# Mutating a minibinder against DNA protection during starvation protein

The target is DNA protection during starvation protein.

Target sequence: MGTKGVEILGLDVDELIELLNKALADEWFAYYQYWIGAKVIKGPMREAAVAELIQHATDELRHADMVSNRIIQLGGTPVLSPKDWEKLSNCGYESPEDPFVKKILEQNIKGEQCAIQVYNSILGKVKDKDPVTYEIVLQILTDEIEHEDDLQAIMEDIELMQRRD

Starting binder: SKEEIKALEAKLARLFAQAEQAIKDYKKALKAIINGGSGDKEEQMRKLMEAFQAEADSLLFQIPEVQFELLEAR

All structures and outcomes here are computed, with each effect judged by comparing predicted interfaces rather than by measurement.

## The first helix and its neighbors

Q: What does F16M, in the binder's first helix, do to the starting design?

A: It makes a far poorer predicted binder. The binder's Phe16 lies against Thr58, Leu61 and Arg62 of the target, and methionine keeps the latter two but loses Thr58. A flexible chain probably covers this patch less well than a broad, rigid ring. The starting design remains the parent, the best design so far on which each variant is built.

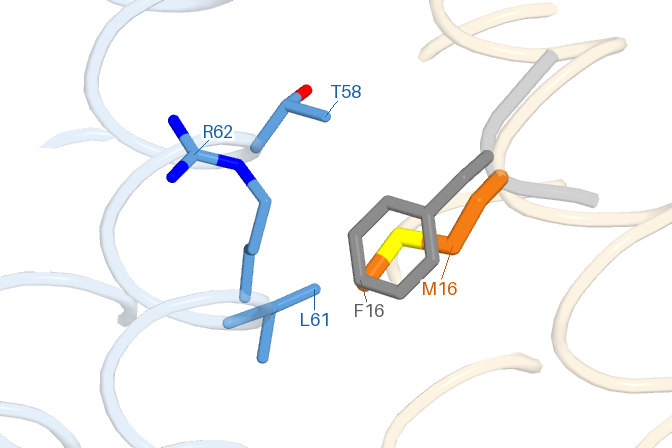
F16M beside target Thr58, Leu61 and Arg62, with the old side chain in gray, the new one in orange and target residues in blue. Each close-up shows one of several predicted models, with close polar atoms joined by dashes; only those that persist from model to model count as bonds in the text.

Q: How does E20D/Q53L, with a mutation in each helix, compare?

A: This is a better predicted binder, and it becomes the parent. The shorter Asp20 keeps the hydrogen bond to target Gln55 and the salt bridge to Arg62, and still sits near the like-charged Asp59. Binder Leu53 gives up glutamine's hydrogen bond to the backbone of target Ala38 but stays against Val50. Leucine may suit that nonpolar neighbor better, though neither mutation is tested alone.

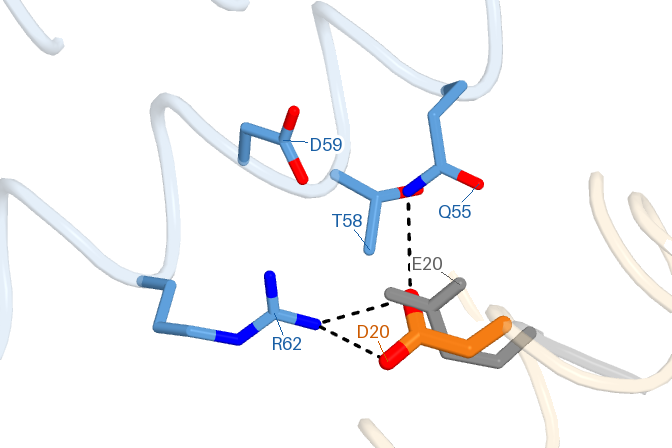
E20D with target Gln55, Thr58, Asp59 and Arg62.

Q: What about I23F/L53A, which enlarges a side chain in the first helix and shrinks one in the second?

A: The variant is a far poorer predicted binder and is dropped. Binder Phe23 keeps isoleucine's contacts with target Ile54 and Gln55 and adds Thr58, while Ala53 no longer reaches target Val50. The binder's Asp20 also loses its hydrogen bond to Gln55. Lost packing at position 53, awkward bulk at 23, or both could be responsible.

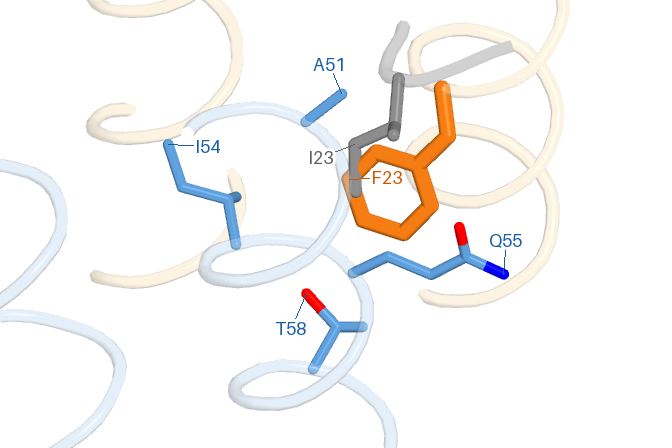
I23F with target Ala51, Ile54, Gln55 and Thr58.

## Around the target's Leu61 and aromatic residues

Q: How does L60S/F68I, in the second helix, fare?

A: It is a much poorer predicted binder, so the parent stays. Binder Ser60 retains a backbone hydrogen bond to target Tyr31 and gains a hydrogen bond to Trp35, but loses leucine's packing against Ile54 and Thr58. At binder position 68, isoleucine lacks phenylalanine's contact with target Trp28. The new polar contact apparently cannot make up for the nonpolar surface the pair gives away.

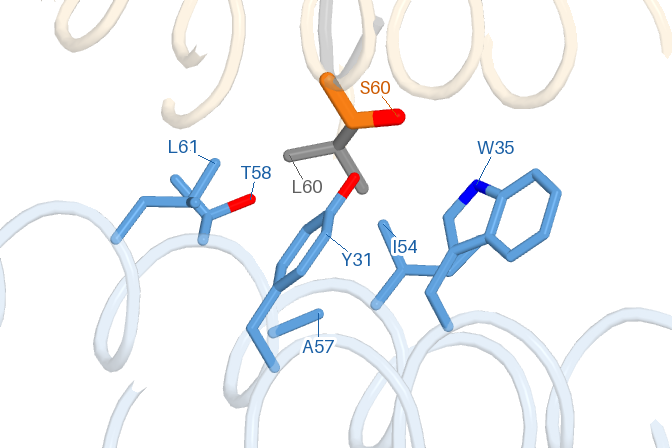
L60S with target Tyr31, Trp35, Ile54, Ala57, Thr58 and Leu61.

Q: What happens when F16E puts an acid in the first helix?

A: A far poorer predicted binder results. Glutamate might be expected to pair with target Arg62, but it only grazes that residue and abandons Thr58 and Leu61. The salt bridge from binder Asp20 to Arg62 disappears too. The arginine seems to serve position 16 as a surface to lie against more than as a charge to match.

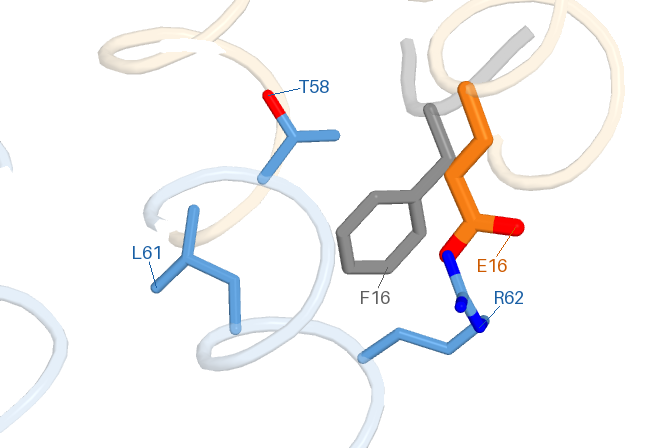
F16E with target Thr58, Leu61 and Arg62.

Q: And P64I, which replaces a proline inside the second helix?

A: The variant is a better predicted binder and takes over as parent. Binder Pro64 touches only target Leu61, whereas isoleucine also reaches the rings of Trp28 and Tyr31. The larger nonpolar side chain probably fills this space more fully. Removing proline, which cannot donate a backbone hydrogen bond, may also make the helix more regular.

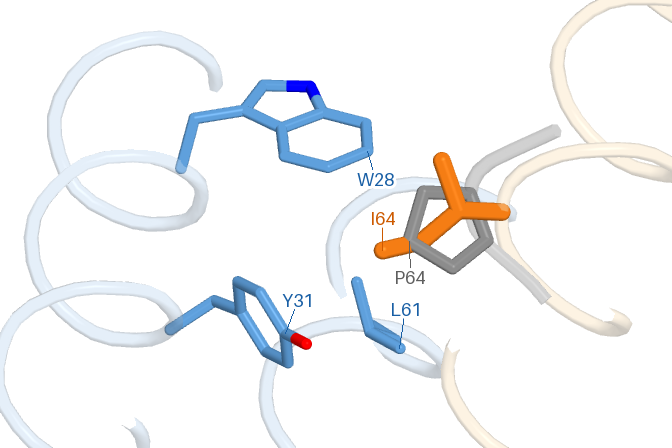
P64I with target Trp28, Tyr31 and Leu61.

Q: Does V66T, two residues along, make a difference?

A: As a predicted binder it is about the same, and the parent is kept. Neither valine nor the similarly shaped threonine makes lasting contact with the target, which likely explains why the added hydroxyl matters so little.

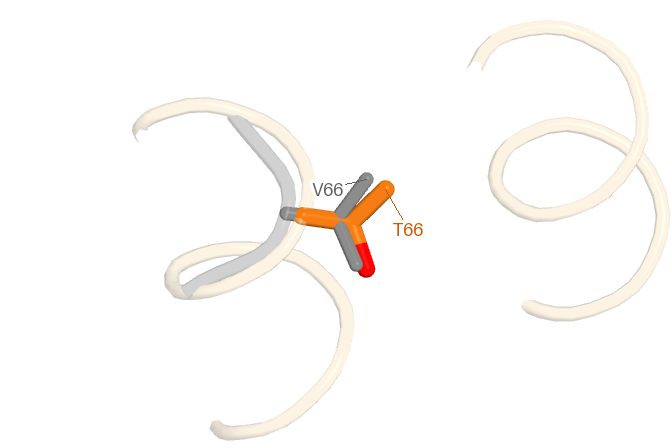
V66T, with no target residue near enough to draw.

Q: What does the small, polar side chain of F16S do?

A: It yields a far poorer predicted binder. Serine loses all of the ring's contacts with target Thr58, Leu61 and Arg62, and binder Asp20 again loses its salt bridge. With methionine, glutamate and serine all falling well short, the site appears to favor a large, flat, nonpolar group. Phe16 stays.

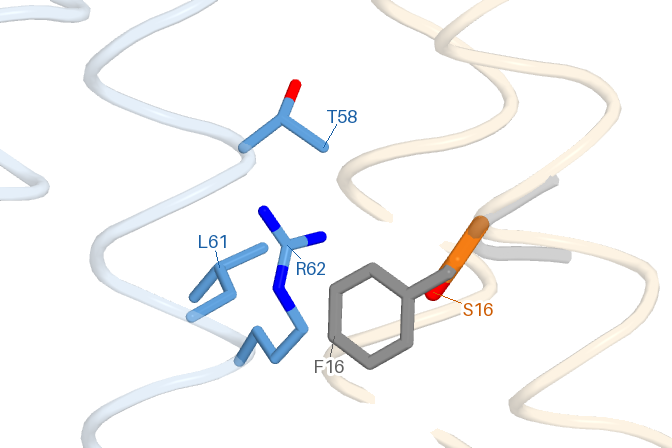
F16S with target Thr58, Leu61 and Arg62.

Q: How does the second helix respond to L48D/L60H?

A: This predicted binder is roughly level with the parent and is not carried forward. Binder position 48 has no stable target contact as either residue. At position 60, leucine rests on target Thr58 and Leu61, while histidine hydrogen bonds to Tyr31 and Thr58 and nestles against Tyr31, Ala57 and Leu61. Binder Phe61, meanwhile, loses touch with target Trp35. That loss, or a cost of Asp48 to the helix, might offset the new bonds, but the contacts do not settle it.

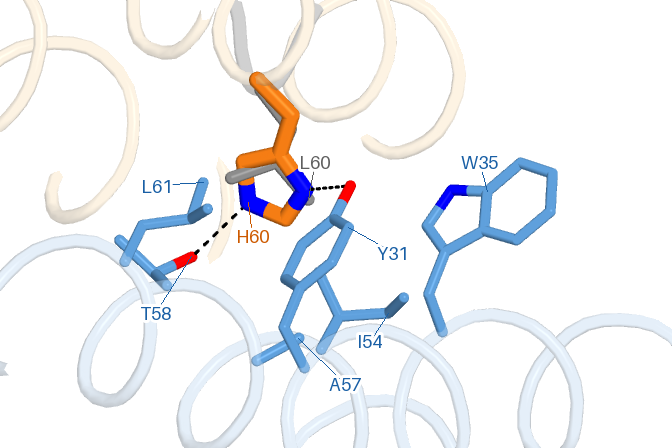
L60H with target Tyr31, Trp35, Ile54, Ala57, Thr58 and Leu61.

Q: What if the histidine has a different partner, in L60H/Q67M?

A: This pair gives a better predicted binder, the new parent. His60 makes the same contacts as in the previous variant. Further along the helix, binder Met67 trades glutamine's hydrogen bond to the backbone of target Leu61 for packing against Trp28, Leu61, Ala64 and Asp65. Elsewhere, binder Met45 meets target Glu47, and binder Met49 and Phe52 meet target Val50, although the salt bridge from binder Arg46 to Glu47 goes. Broader packing plausibly helps, but the gain belongs to the pair.

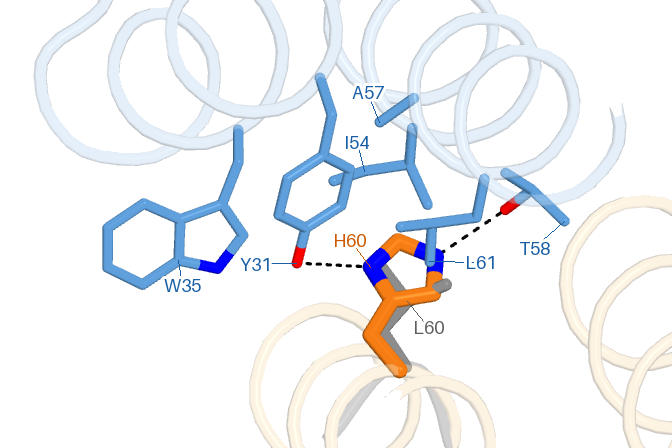
L60H, as part of L60H/Q67M, with target Tyr31, Trp35, Ile54, Ala57, Thr58 and Leu61.

Q: What does an aromatic ring bring in M67F?

A: The variant is a comparable predicted binder, so Met67 remains. Phenylalanine keeps target Trp28, Ala64 and Asp65 within reach and exchanges Leu61 for Ser68. This site seems to accept more than one large nonpolar shape.

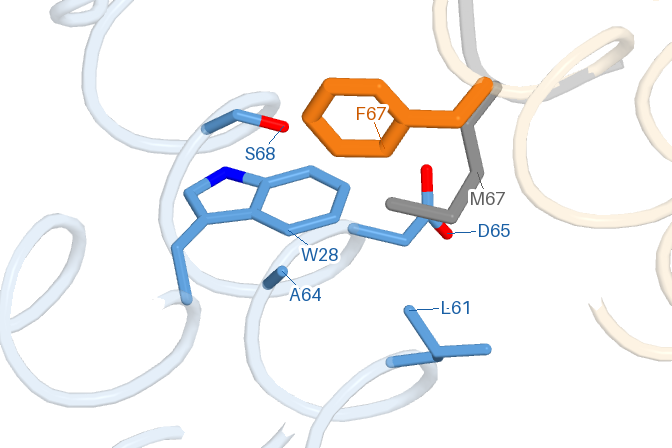
M67F with target Trp28, Leu61, Ala64, Asp65 and Ser68.

## Along the target helix from Ile54 to Asp65

Q: What comes of F16E/A19Y, about a turn apart on the first helix?

A: It is a poorer predicted binder and is set aside. Binder Ala19 only brushes target Thr58, while tyrosine lies along Ile54, Gln55 and Thr58 and hydrogen bonds to the Gln55 backbone. However, binder Glu16 again keeps just a faint contact with target Arg62, and binder Asp20 loses its hydrogen bond and salt bridge. The drop is smaller than for F16E alone, so tyrosine may partly compensate, though the parents differ.

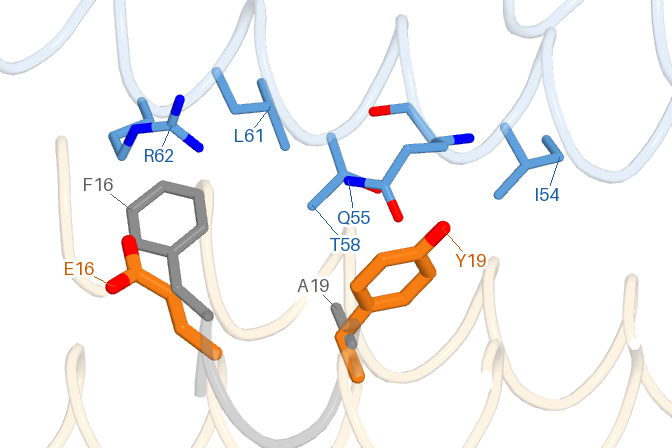
A19Y and F16E with target Ile54, Gln55, Thr58, Leu61 and Arg62.

Q: How does L12V/M67E, spanning both helices, turn out?

A: The result is a poorer predicted binder, leaving the parent in place. Shortening binder Leu12 to valine removes its contact with target Asp65. Binder Glu67 still touches Asp65 but brings a negative charge beside it, and loses methionine's packing against target Trp28, Leu61 and Ala64. Repulsion and lost packing are both plausible causes, and the two mutations' shares cannot be separated.

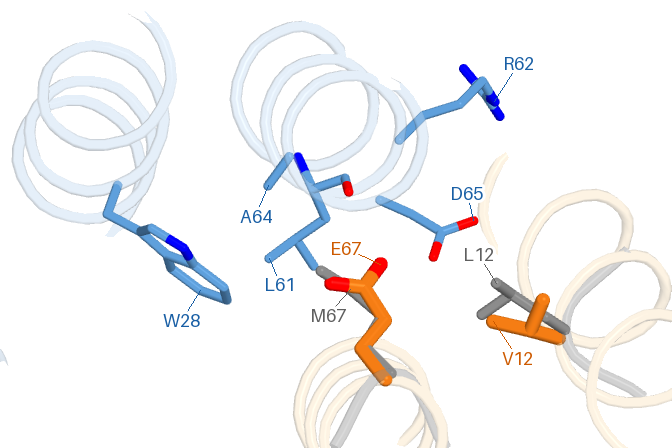
M67E and L12V with target Trp28, Leu61, Arg62, Ala64 and Asp65.

Q: What about M45I/M67Q, toward opposite ends of the second helix?

A: This makes neither a clearly better nor a clearly poorer predicted binder, and the parent is retained. Binder Ile45 touches target Glu47 as methionine does. Binder Gln67 loses much of methionine's packing but stays against target Asp65 and regains its hydrogen bond to the Leu61 backbone. A neutral polar residue thus seems acceptable here, which cautions against crediting Met67 alone for the gain from L60H/Q67M.

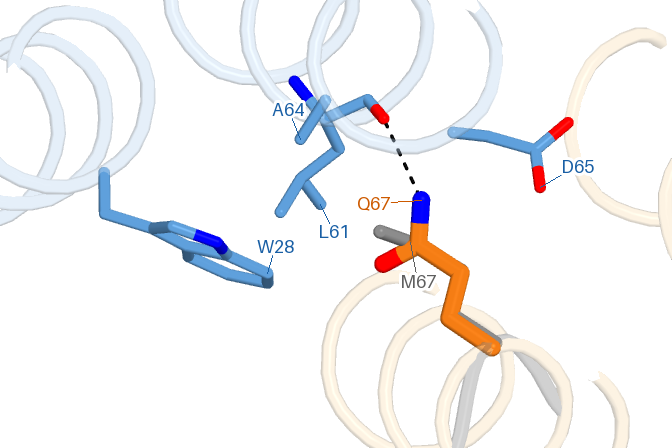
M67Q with target Trp28, Leu61, Ala64 and Asp65.

## The second helix against target Val50 and Leu61

Q: What is the effect of trimming a side chain with M49A?

A: The trimmed variant is a poorer predicted binder, so Met49 stays. Methionine lies against target Glu47 and Val50, and alanine reaches neither. Nearby, binder Tyr26 and Met45 stop packing against Glu47, and binder Leu30 leaves target Ala48. Tyr26 picks up Val50 and binder Arg46 regains its salt bridge to Glu47, apparently not enough to compensate. Met49 may help seat this whole end of the interface.

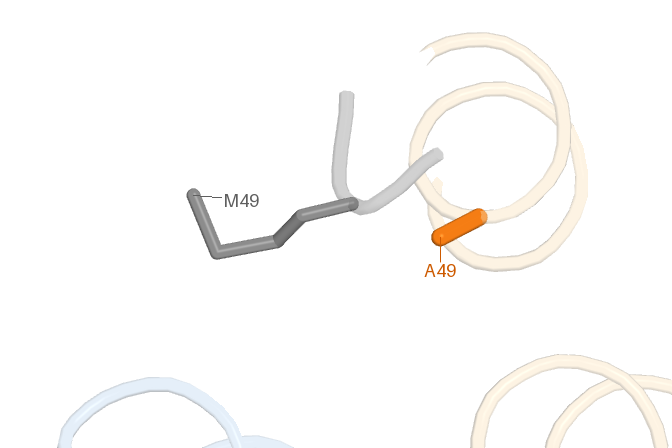
M49A, with the old binder overlaid on the new pose and no target residue near enough to draw.

Q: Does moving a side chain's branch point, as in I63L, matter?

A: The variant is an essentially equivalent predicted binder and is not adopted. Both isomers rest against target Leu61, suggesting that either shape fits. The hydrogen bond to target Gln55 passes from binder Asp20 to binder Lys27 with no evident net effect.

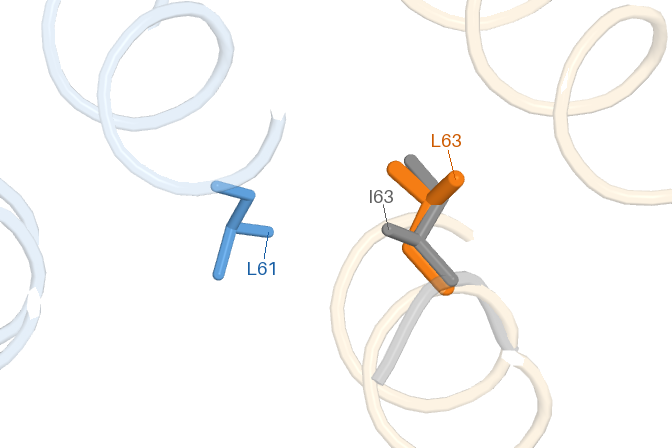
I63L with target Leu61.

## The whole interface

The best design carries E20D/Q53L/L60H/P64I/Q67M. It is a far better predicted binder than the starting design, and its interface is modelled with confidence.

Final binder: SKEEIKALEAKLARLFAQADQAIKDYKKALKAIINGGSGDKEEQMRKLMEAFLAEADSLHFQIIEVMFELLEAR

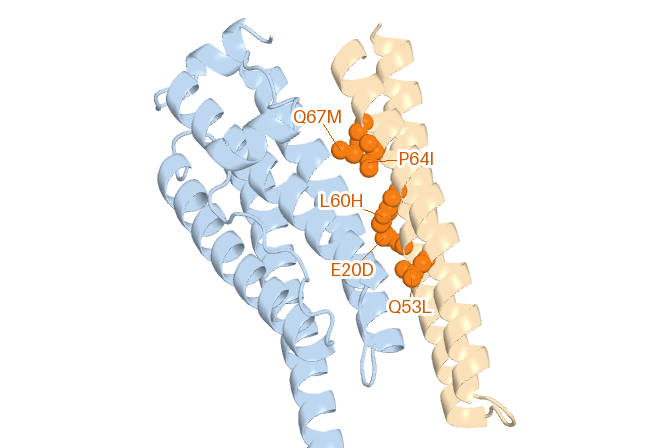
The final complex, with the target in pale blue, the binder in pale orange and side chains that differ from the start as orange spheres.

The predictions favor a binder that covers the target's Leu61 and its surroundings with substantial side chains. The clearest preference is for phenylalanine at binder position 16, across target Thr58, Leu61 and Arg62. Isoleucine is preferred to proline at binder position 64, where it reaches target Trp28 and Tyr31. Histidine at binder position 60 combines packing with hydrogen bonds and is favored together with Met67. There is latitude nearby: binder position 63 accepts isoleucine or leucine, and 67 also tolerates phenylalanine or, alongside M45I, glutamine.

Around target Glu47 and Val50, the models favor sizeable nonpolar residues, with methionine at binder position 49 and, on evidence from paired mutations only, leucine at 53. An acid at binder position 20 supplies a salt bridge to target Arg62, though its value is never isolated. The changes to avoid are those that take the ring from position 16 or shrink Met49 to alanine. Paired mutations also argue against very small residues at binder positions 53 and 60, and against a negative charge at 67, beside the target's Asp65.